Nanobody design against a Streptomyces DUF3223 domain

An arginine stands out on the helical face of this target, a DUF3223 domain-containing protein from Streptomyces phaeochromogenes. It offers a positive tip and a long hydrocarbon stem beside a patch of small and aliphatic residues. Nothing here was measured: both the structures and the effects of the mutations came from computational prediction.

Target sequence: MAKVWVGTREFPSKASVTAEYQRILAKYPGDAAAVPAGSQRVTGSDDEAFIRDLIASHPDIVEKTGSGIDHFEVRHYDFGTRGVCLVRTDGTDIDVSLPWSVKHLPTTPPQ

Starting nanobody: QVQLVESGGGLVQPGRSLRLSCAASGYIVSVYPSAWYRQAPGKQRELVASITPGGRPEYADSVKGRFTISRDNGKNTVYLQMNSLKPEDTAVYYCNVYILVYWGQGTQVTVSS

In silico complex, binder last:
């Protein structure tokens, strides 16, 4: 298994990154009063930083970022899956696939 | 503090090549995506090319096959190799780092006879 990097942080495998983001998202079980219902803002600064560094590897992240990142939300989908929505500074939002981000993680250390 | 300095622009004839450089300081270029944008007079700034931390490039359709984005991590620098230049490539070219927070001052590229 090849080592991967999220930001400057080394992981022994893509699977270990998947485990870490699943652990982070589990901290945000949802708020029934939120819009959309069951979403929850990511408020932990270390959690925000990890998500930001992970999605930086998504092939389309420059376009997805758009006007700029205001914050992230955890959103909950059918069958118990969780995902991340990037909320932009202009109030629009877009989902960013964490599995796709993991697939494209760098395998060489940052210099 | 982050600084981005573009260089390598100039006046060239159609069909010629230029290489733009974006020297970064204050962060590690391989950790975040980098991008080149361009803006022609009277037009909106458009994405030309981007490169992810993993090294995957993306290109606008209008430059695909002619332009190549690359990165030298040892020099903390991002490049745009522009081949087969056309008059419609005339613009100020800007480099940008992830989240659109930091922009360089731009470098002028003019393609004319």
């Amino acid at each position: 298994m090849a080592k991967v990097w999220v930001g400057t942080r080394e992981f022994p495998s893509k699977a270990s990154v998947t485990a870490e983001y699943q652990r982070i998202l589990a901290k945000y079980p949802g708020d029934a009063a939120a819009v959309p219902a069951g979403s929850q803002r990511v408020t932990g600064s270390d959690d925000e930083a990890f998500i930001r560094d992970l999605i930086a590897s998504h092939p389309d992240i420059v376009e997805k970022t758009g006007s700029g990142i205001d914050h992230f939300e955890v959103r909950h989908y059918d069958f118990g899956t969780r995902g991340v929505c990037l909320v932009r500074t202009d109030g629009t939002d877009i989902d960013v696939s964490l599995p796709w981000s993991v697939k494209h993680l760098p395998t060489t250390p940052p210099q | 503090q982050v600084q981005l300095v573009e260089s390598g622009g100039g006046l060239v004839q159609p069909g010629r090549s230029l290489r733009l450089s974006c020297a970064a300081s204050g962060y590690i270029v391989s950790v975040y995506p980098s991008a080149w944008y361009r803006q022609a007079p009277g037009k909106q700034r458009e994405l030309v090319a981007s490169i992810t931390p993993g090294g995957r490039p993306e290109y606008a359709d209008s430059v695909k096959g002619r332009f190549t984005i690359s990165r030298d991590n040892g020099k903390n620098t991002v490049y745009l190799q522009m081949n087969s230049l056309k008059p419609e490539d005339t613009a100020v070219y800007y480099c940008n780092v992830y989240i659109l927070v930091y922009w360089g001052q731009g470098t002028q590229v003019t393609v004319s006879s």

Residues are numbered sequentially along each chain, not by an antibody scheme. In the starting model, the nanobody's CDR3 lay against that arginine, Arg52, and reached the target's Ala56, Ile61 and Ile69. CDR1 stretched from the target's Asp53 and Val62 to its C-terminal tail, while CDR2 met its Pro59 and Pro106. All mutations were in the nanobody, and each step was made on the best design so far and compared with it.

The first step was Ser30→Tyr/Tyr32→Glu in CDR1. Ser30 had grazed the target's Pro110 and Gln111, and Tyr32 had formed a hydrogen bond with its Asp53. The pair was predicted to weaken binding greatly, and the complex could not be modelled reliably. A glutamate facing an aspartate may have been repelled, though the added bulk at position 30 could also have mattered.

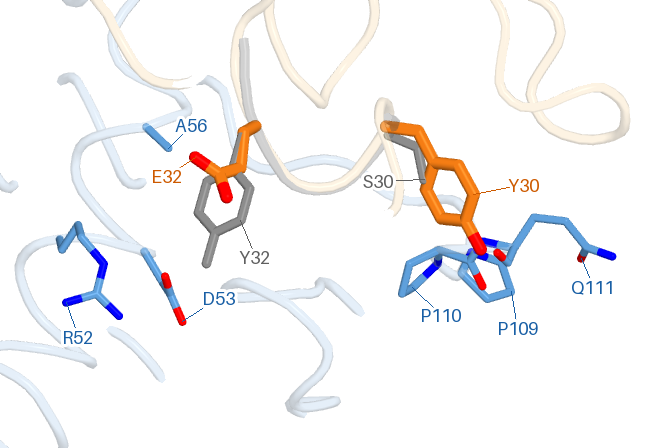
Ser30→Tyr/Tyr32→Glu overlaid on the earlier design's pose near the target's Arg52, Asp53, Pro110 and Gln111, with old side chains gray, new ones orange and target residues blue. Only one of the repeated predictions is pictured each time, with dashes for its possible hydrogen bonds; the description keeps to bonds found in a majority of the models.

Next came Val31→Trp/Pro33→Trp. Val31 had rested against the target's Gly7 and Pro110, and Pro33 against its Ala56, Ile61 and Val62. The calculation strongly disfavored this variant and found no dependable placement for it. Tryptophan was probably too large for one or both positions.

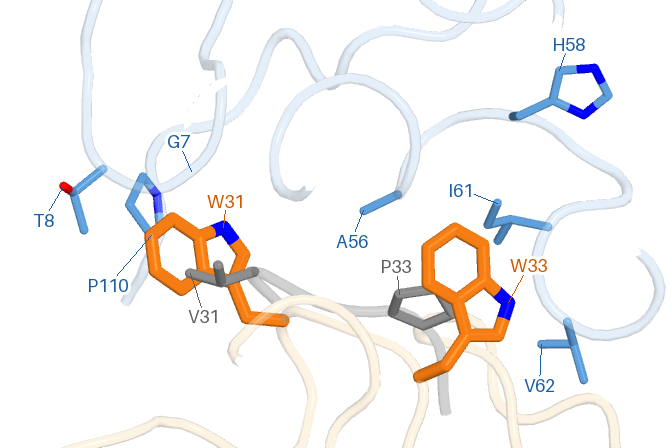
Val31→Trp/Pro33→Trp with the target's Gly7, Ala56, Ile61, Val62 and Pro110.

In Ser34→Thr/Pro53→Ile, the serine had made no lasting contact, while the CDR2 proline had touched the target's Ala56 and Pro106. These mutations were expected to help, and the variant became the best design so far. Ile53 kept both contacts and added the target's Ser57, while Thr34 stayed out of the interface. The nanobody's Tyr32 also settled against Asp53 and Ala56, and its Arg56 traded a nonpolar contact with Pro59 for a hydrogen bond to that residue's backbone. Isoleucine plausibly filled the space better, but an indirect contribution from Thr34 could not be excluded.

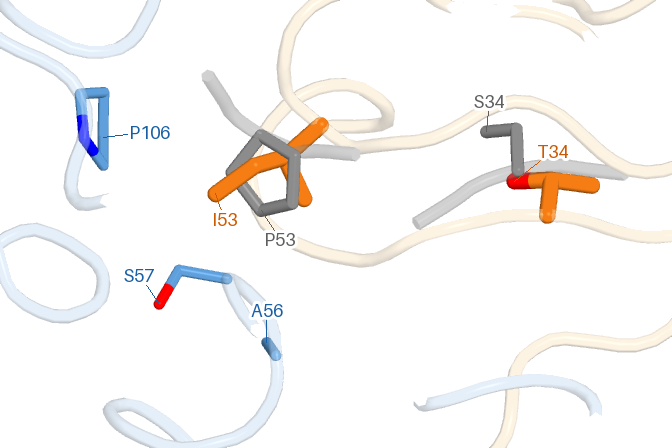
Ser34→Thr/Pro53→Ile with the target's Ala56, Ser57 and Pro106.

Ile53→Tyr/Ile99→Glu replaced that new isoleucine, along with a CDR3 isoleucine that lay against the target's Arg52. A large loss of binding was predicted, and the nanobody's position became uncertain. Glutamate can pair with arginine, but any such attraction apparently failed to offset the lost hydrophobic side chain, the bulky ring at position 53, or both.

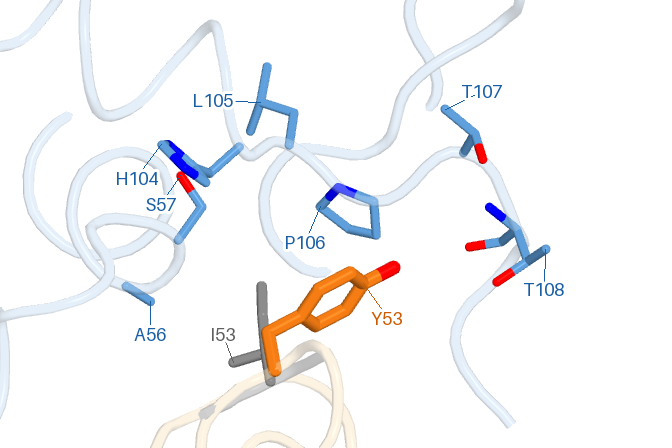
Ile53→Tyr overlaid on the earlier design's pose, with the target's Ala56, Ser57 and Pro106.

Tyr32→Phe/Ile99→Leu altered the tyrosine that contacted the target's Asp53 and Ala56, and the isoleucine beside its Arg52. This step was expected to hurt considerably. Phe32 still touched Asp53, but lost the hydrogen bond and the Ala56 contact. Leu99 left Arg52 for the target's Ile55, Ile61 and Ile69, and the nanobody's Tyr98 lost touch with Ile69. The missing hydroxyl was a likely cost, although the rearrangement in CDR3 may have shared the blame.

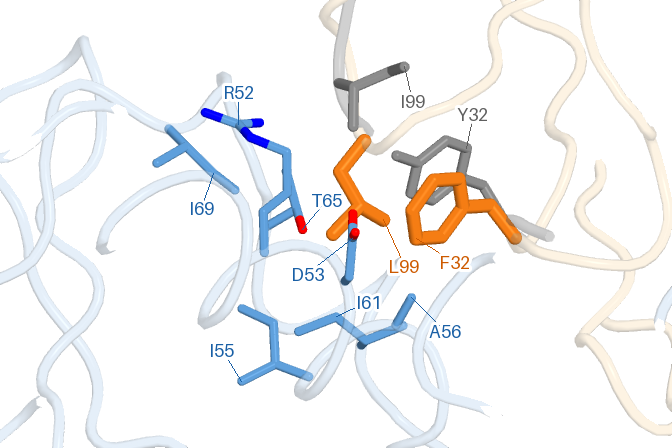
Tyr32→Phe/Ile99→Leu with the target's Arg52, Asp53, Ile55, Ala56, Ile61 and Ile69.

The following step was Ile28→Val/Tyr98→Trp. Ile28 had touched the target's Gln111. Tyr98 had lain against its Arg52, Ala56, Thr65 and Ile69, with hydrogen bonds to the backbone of Arg52 and Ala56. The calculation disfavored the pair. Val28 kept the Gln111 contact, and Trp98 spread onto the target's Ile55, Ile61 and Val62 and hydrogen-bonded to Thr65, but the backbone bonds were gone. Wider coverage need not mean a better fit, though the contacts did not identify which mutation was responsible.

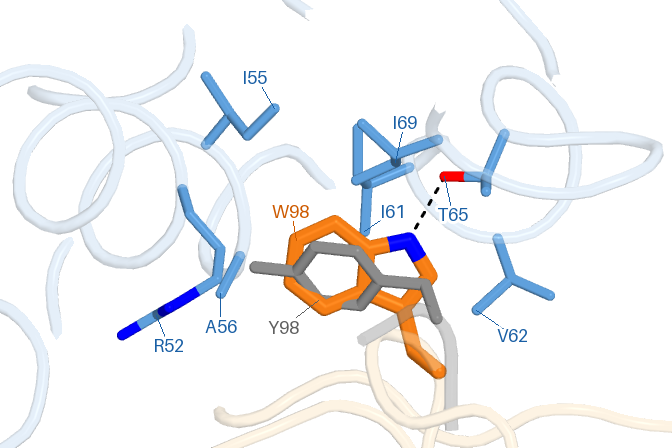
Tyr98→Trp with the target's Arg52, Ile55, Ala56, Ile61, Val62, Thr65 and Ile69.

Ile53→Leu was tried alone, at the position facing the target's Ala56, Ser57 and Pro106. It was predicted to weaken binding sharply, leaving no trustworthy model of the complex. Leucine matches isoleucine in size and hydrophobicity but branches one carbon farther from the backbone, so shape appeared to matter here.

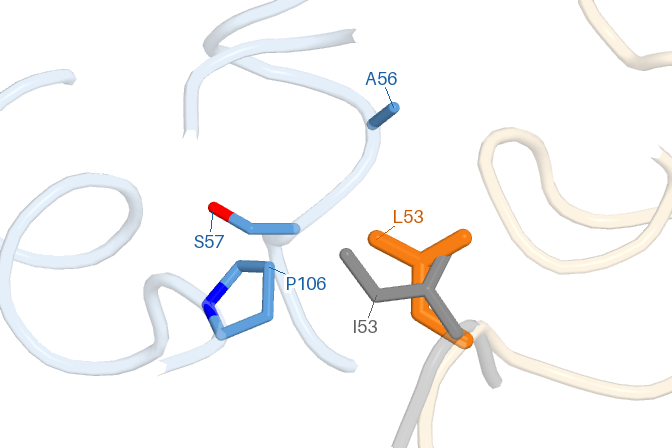
Ile53→Leu with the target's Ala56, Ser57 and Pro106.

Ser30→Tyr/Ile99→Glu combined two earlier mutations, at the serine skimming the target's tail and the isoleucine against its Arg52. The calculation heavily disfavored them and could not place the nanobody with confidence. Putting a charge near the target's aliphatic patch may have been costly, but neither mutation was tested alone.

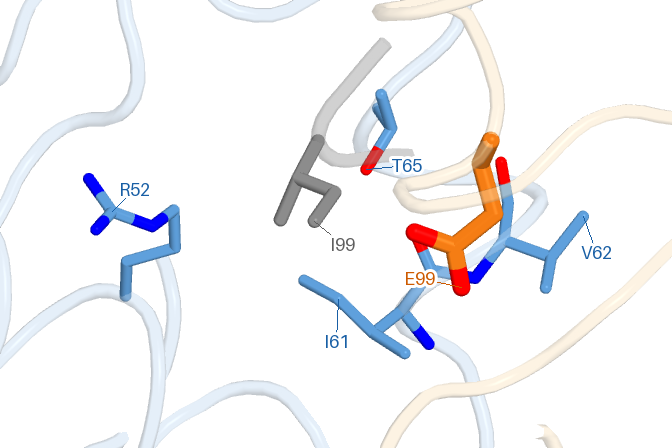
Ile99→Glu overlaid on the earlier design's pose, with the target's Arg52, Ile61, Val62 and Thr65.

Arg56→Leu/Tyr98→Arg replaced the nanobody residues that hydrogen-bonded to the target backbone, the arginine at Pro59 and the tyrosine at Arg52 and Ala56. The combination was expected to hurt. Leu56 made no stable contact, while Arg98 lay along the target's Val62 and Thr65 and bonded to the backbone of Gly66. The nanobody's Ile99 gained contacts with Ala56 and Ile61. Losing the bond to Pro59, or bringing a positive charge near Arg52, may have outweighed those gains.

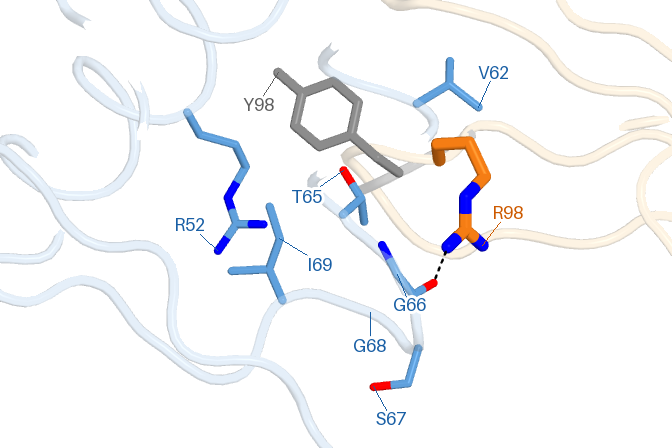
Tyr98→Arg with the target's Arg52, Val62, Thr65, Gly66 and Ile69.

With Ile28→Met/Tyr32→Ile, the residues changed were those touching the target's Gln111 and its Asp53 and Ala56, respectively. Predicted binding was much weaker, and no reliable arrangement emerged. Like phenylalanine and glutamate, isoleucine had no hydroxyl to offer Asp53. That suggested a common cause, although each of those replacements came with a second mutation.

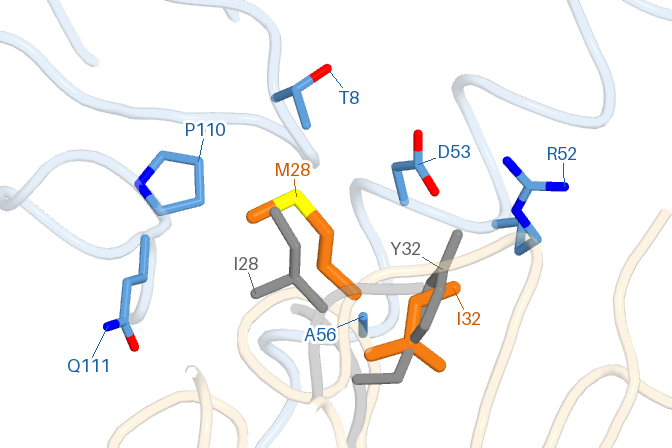
Ile28→Met/Tyr32→Ile with the target's Arg52, Asp53, Ala56, Pro110 and Gln111.

Ile28→Val/Pro33→Ala trimmed the side chains facing the target's Gln111 and its Ala56, Ile61 and Val62. This was expected to hurt badly, and the docking was uncertain. Val28 had been compatible with a defined complex earlier, which cast more suspicion on Ala33. Proline probably supplied both a compact nonpolar surface and a restraint on the loop.

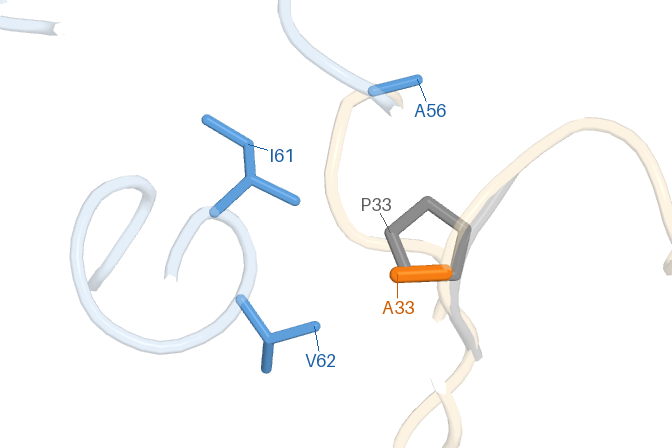
Pro33→Ala overlaid on the earlier design's pose, with the target's Ala56, Ile61 and Val62.

Tyr98→Ile/Ile99→Leu changed neighboring CDR3 residues. The tyrosine had spanned the target's Arg52, Ala56, Thr65 and Ile69, whereas the isoleucine had touched only Arg52. The pair was predicted to strengthen binding greatly and was carried forward. Ile98 sat against the target's Val62 and Thr65, while Leu99 nestled among its Arg52, Ile55, Ala56, Ile61 and Ile69. The nanobody's Tyr32 and Leu100 also gained contacts with Arg52.

Leu99 had appeared before, in a strongly disfavored variant that retained Tyr98 and lacked the Tyr32 hydroxyl. Here, the smaller residue at position 98 may have freed the hydrophobic patch for leucine, with the improved fit more than repaying the lost backbone hydrogen bonds.

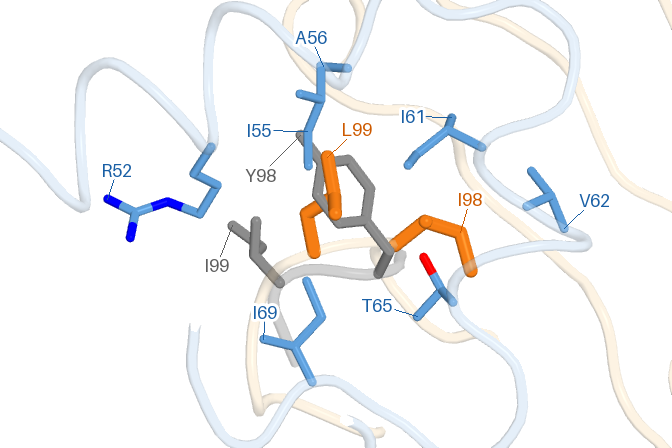
Tyr98→Ile/Ile99→Leu with the target's Arg52, Ile55, Ala56, Ile61, Val62, Thr65 and Ile69.

Ser50→Asp changed a small CDR2 residue lying against the target's Val62. The calculation disfavored it by a wide margin. The Val62 contact remained, so the contacts alone did not explain the result. A carboxylate is costly to strip of water beside a nonpolar side chain, and the target's nearby Asp60 and Glu63 may also have repelled it.

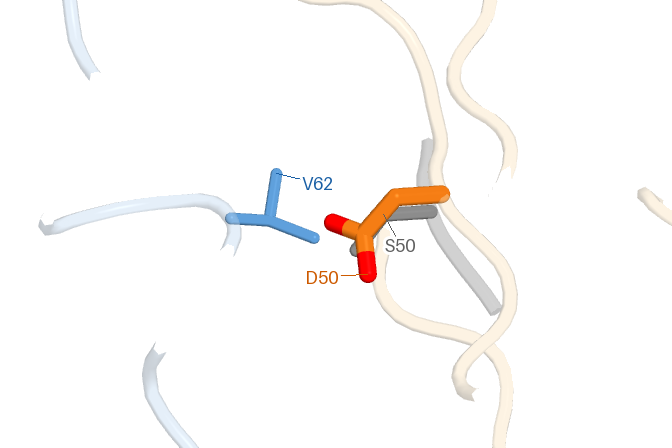
Ser50→Asp with the target's Val62.

Val31→Ile/Ile98→Gln involved the valine against the target's Gly7 and Pro110 and the isoleucine against its Val62 and Thr65. Predicted binding was essentially unchanged, and the mutations were not kept. Both new residues preserved those contacts, and Gln98 added hydrogen bonds to the backbone of the target's Val62 and Gly66. Position 98 seemed able to accept a polar side chain, perhaps because the new bonds just repaid the cost of shedding water.

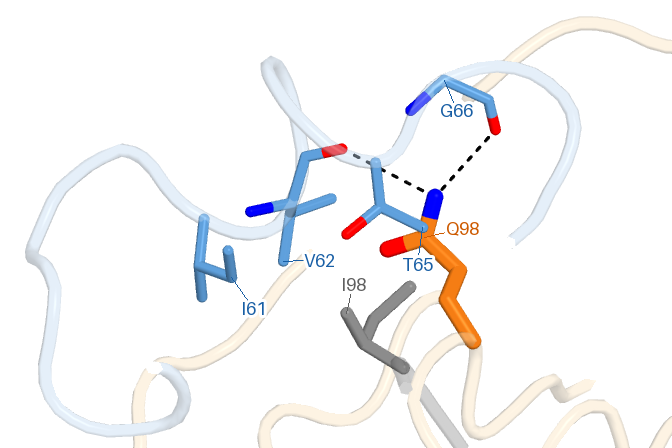
Ile98→Gln with the target's Ile61, Val62, Thr65 and Gly66.

In Pro33→Tyr/Ile53→Trp, the proline had by then been touching the target's Ala56 and Val62, and the isoleucine its Ala56, Ser57 and Pro106. The pair was predicted to weaken binding severely and gave no credible placement. As with earlier aromatic residues at these positions, crowding against the target's helical face was a likely cause.

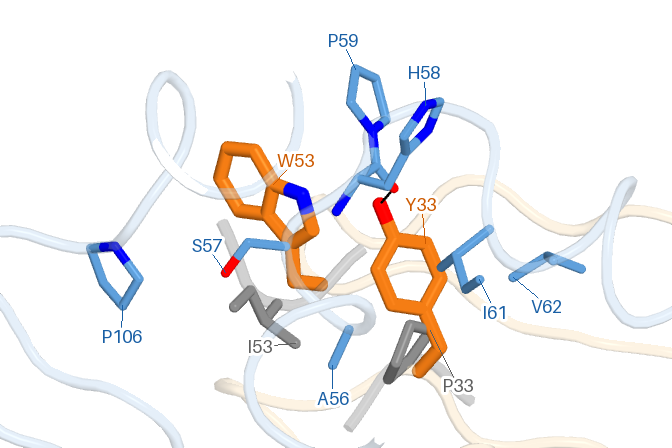
Pro33→Tyr/Ile53→Trp with the target's Ala56, Ser57, Ile61, Val62 and Pro106.

Gly54→Ile/Ile98→Gln changed a CDR2 glycine with no persistent target contact, together with the isoleucine beside the target's Val62 and Thr65. The step was expected to hurt substantially. Ile54 only brushed the target's His104, Gln98 touched Val62 without its earlier hydrogen bonds, and the nanobody's Tyr32 and Leu100 lost Arg52. Since Gln98 had been tolerated alongside Ile31, Ile54 was the likelier cause. The CDR2 turn may have needed a backbone shape that glycine adopts easily.

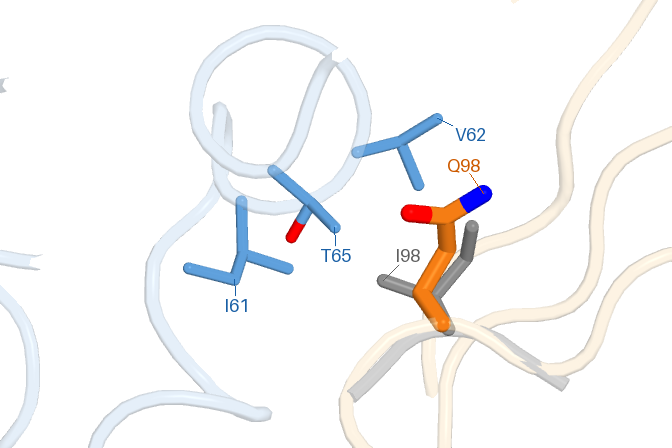
Ile98→Gln with the target's Ile61, Val62 and Thr65.

Val101→Gly removed a CDR3 side chain that had made no steady contact with the target. The calculation favored this mutation, and it was kept. Gly101 made no lasting contact either, so the interface did not explain the gain. Added flexibility may have let the preceding residues settle more easily.

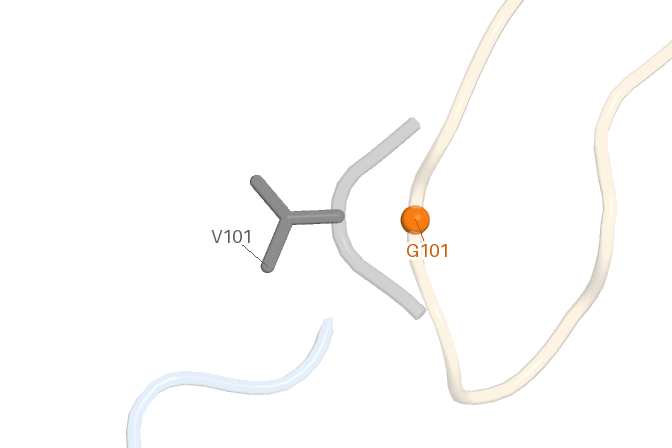
Val101→Gly, with no target residue close enough to be drawn.

That variant was the best design overall, carrying Ser34→Thr/Pro53→Ile/Tyr98→Ile/Ile99→Leu/Val101→Gly. It was predicted to bind far more strongly than the starting nanobody, and its interface was modelled with confidence.

Final nanobody: QVQLVESGGGLVQPGRSLRLSCAASGYIVSVYPTAWYRQAPGKQRELVASITIGGRPEYADSVKGRFTISRDNGKNTVYLQMNSLKPEDTAVYYCNVILLGYWGQGTQVTVSS

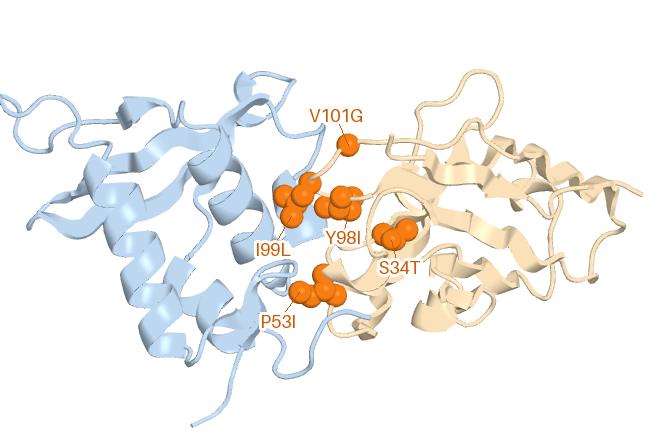
The whole final complex, with the target pale blue, the nanobody pale orange and the side chains that differ from the start as orange spheres.

For this target, the predictions favored an aliphatic CDR3 fitted to the helical face. That meant leucine at nanobody position 99 among the target's Arg52, Ile55, Ala56, Ile61 and Ile69, paired with isoleucine, or possibly glutamine, at 98 beside Val62 and Thr65. Leu100 lay against Arg52, and glycine was preferred to valine at 101. Around this core, the favored designs kept Tyr32 hydrogen-bonded to the target's Asp53, Pro33 and Ser50 against its Val62, and Arg56 bonded to the backbone of its Pro59. They placed Ile53 against the target's Ala56, Ser57 and Pro106, retained Gly54, and used a small branched residue at 31 beside Gly7 and Pro110.

The clearest things to avoid, each disfavored on its own, were leucine at nanobody position 53 and aspartate at 50. Evidence from paired mutations also argued against aromatic residues at 30, 31, 33 and 53, alanine at 33, loss of the Tyr32 hydroxyl, a bulky residue at 54, tryptophan or arginine at 98, and glutamate at 99. Despite its charge, the target's Arg52 was met in the favored designs by leucines and a tyrosine ring.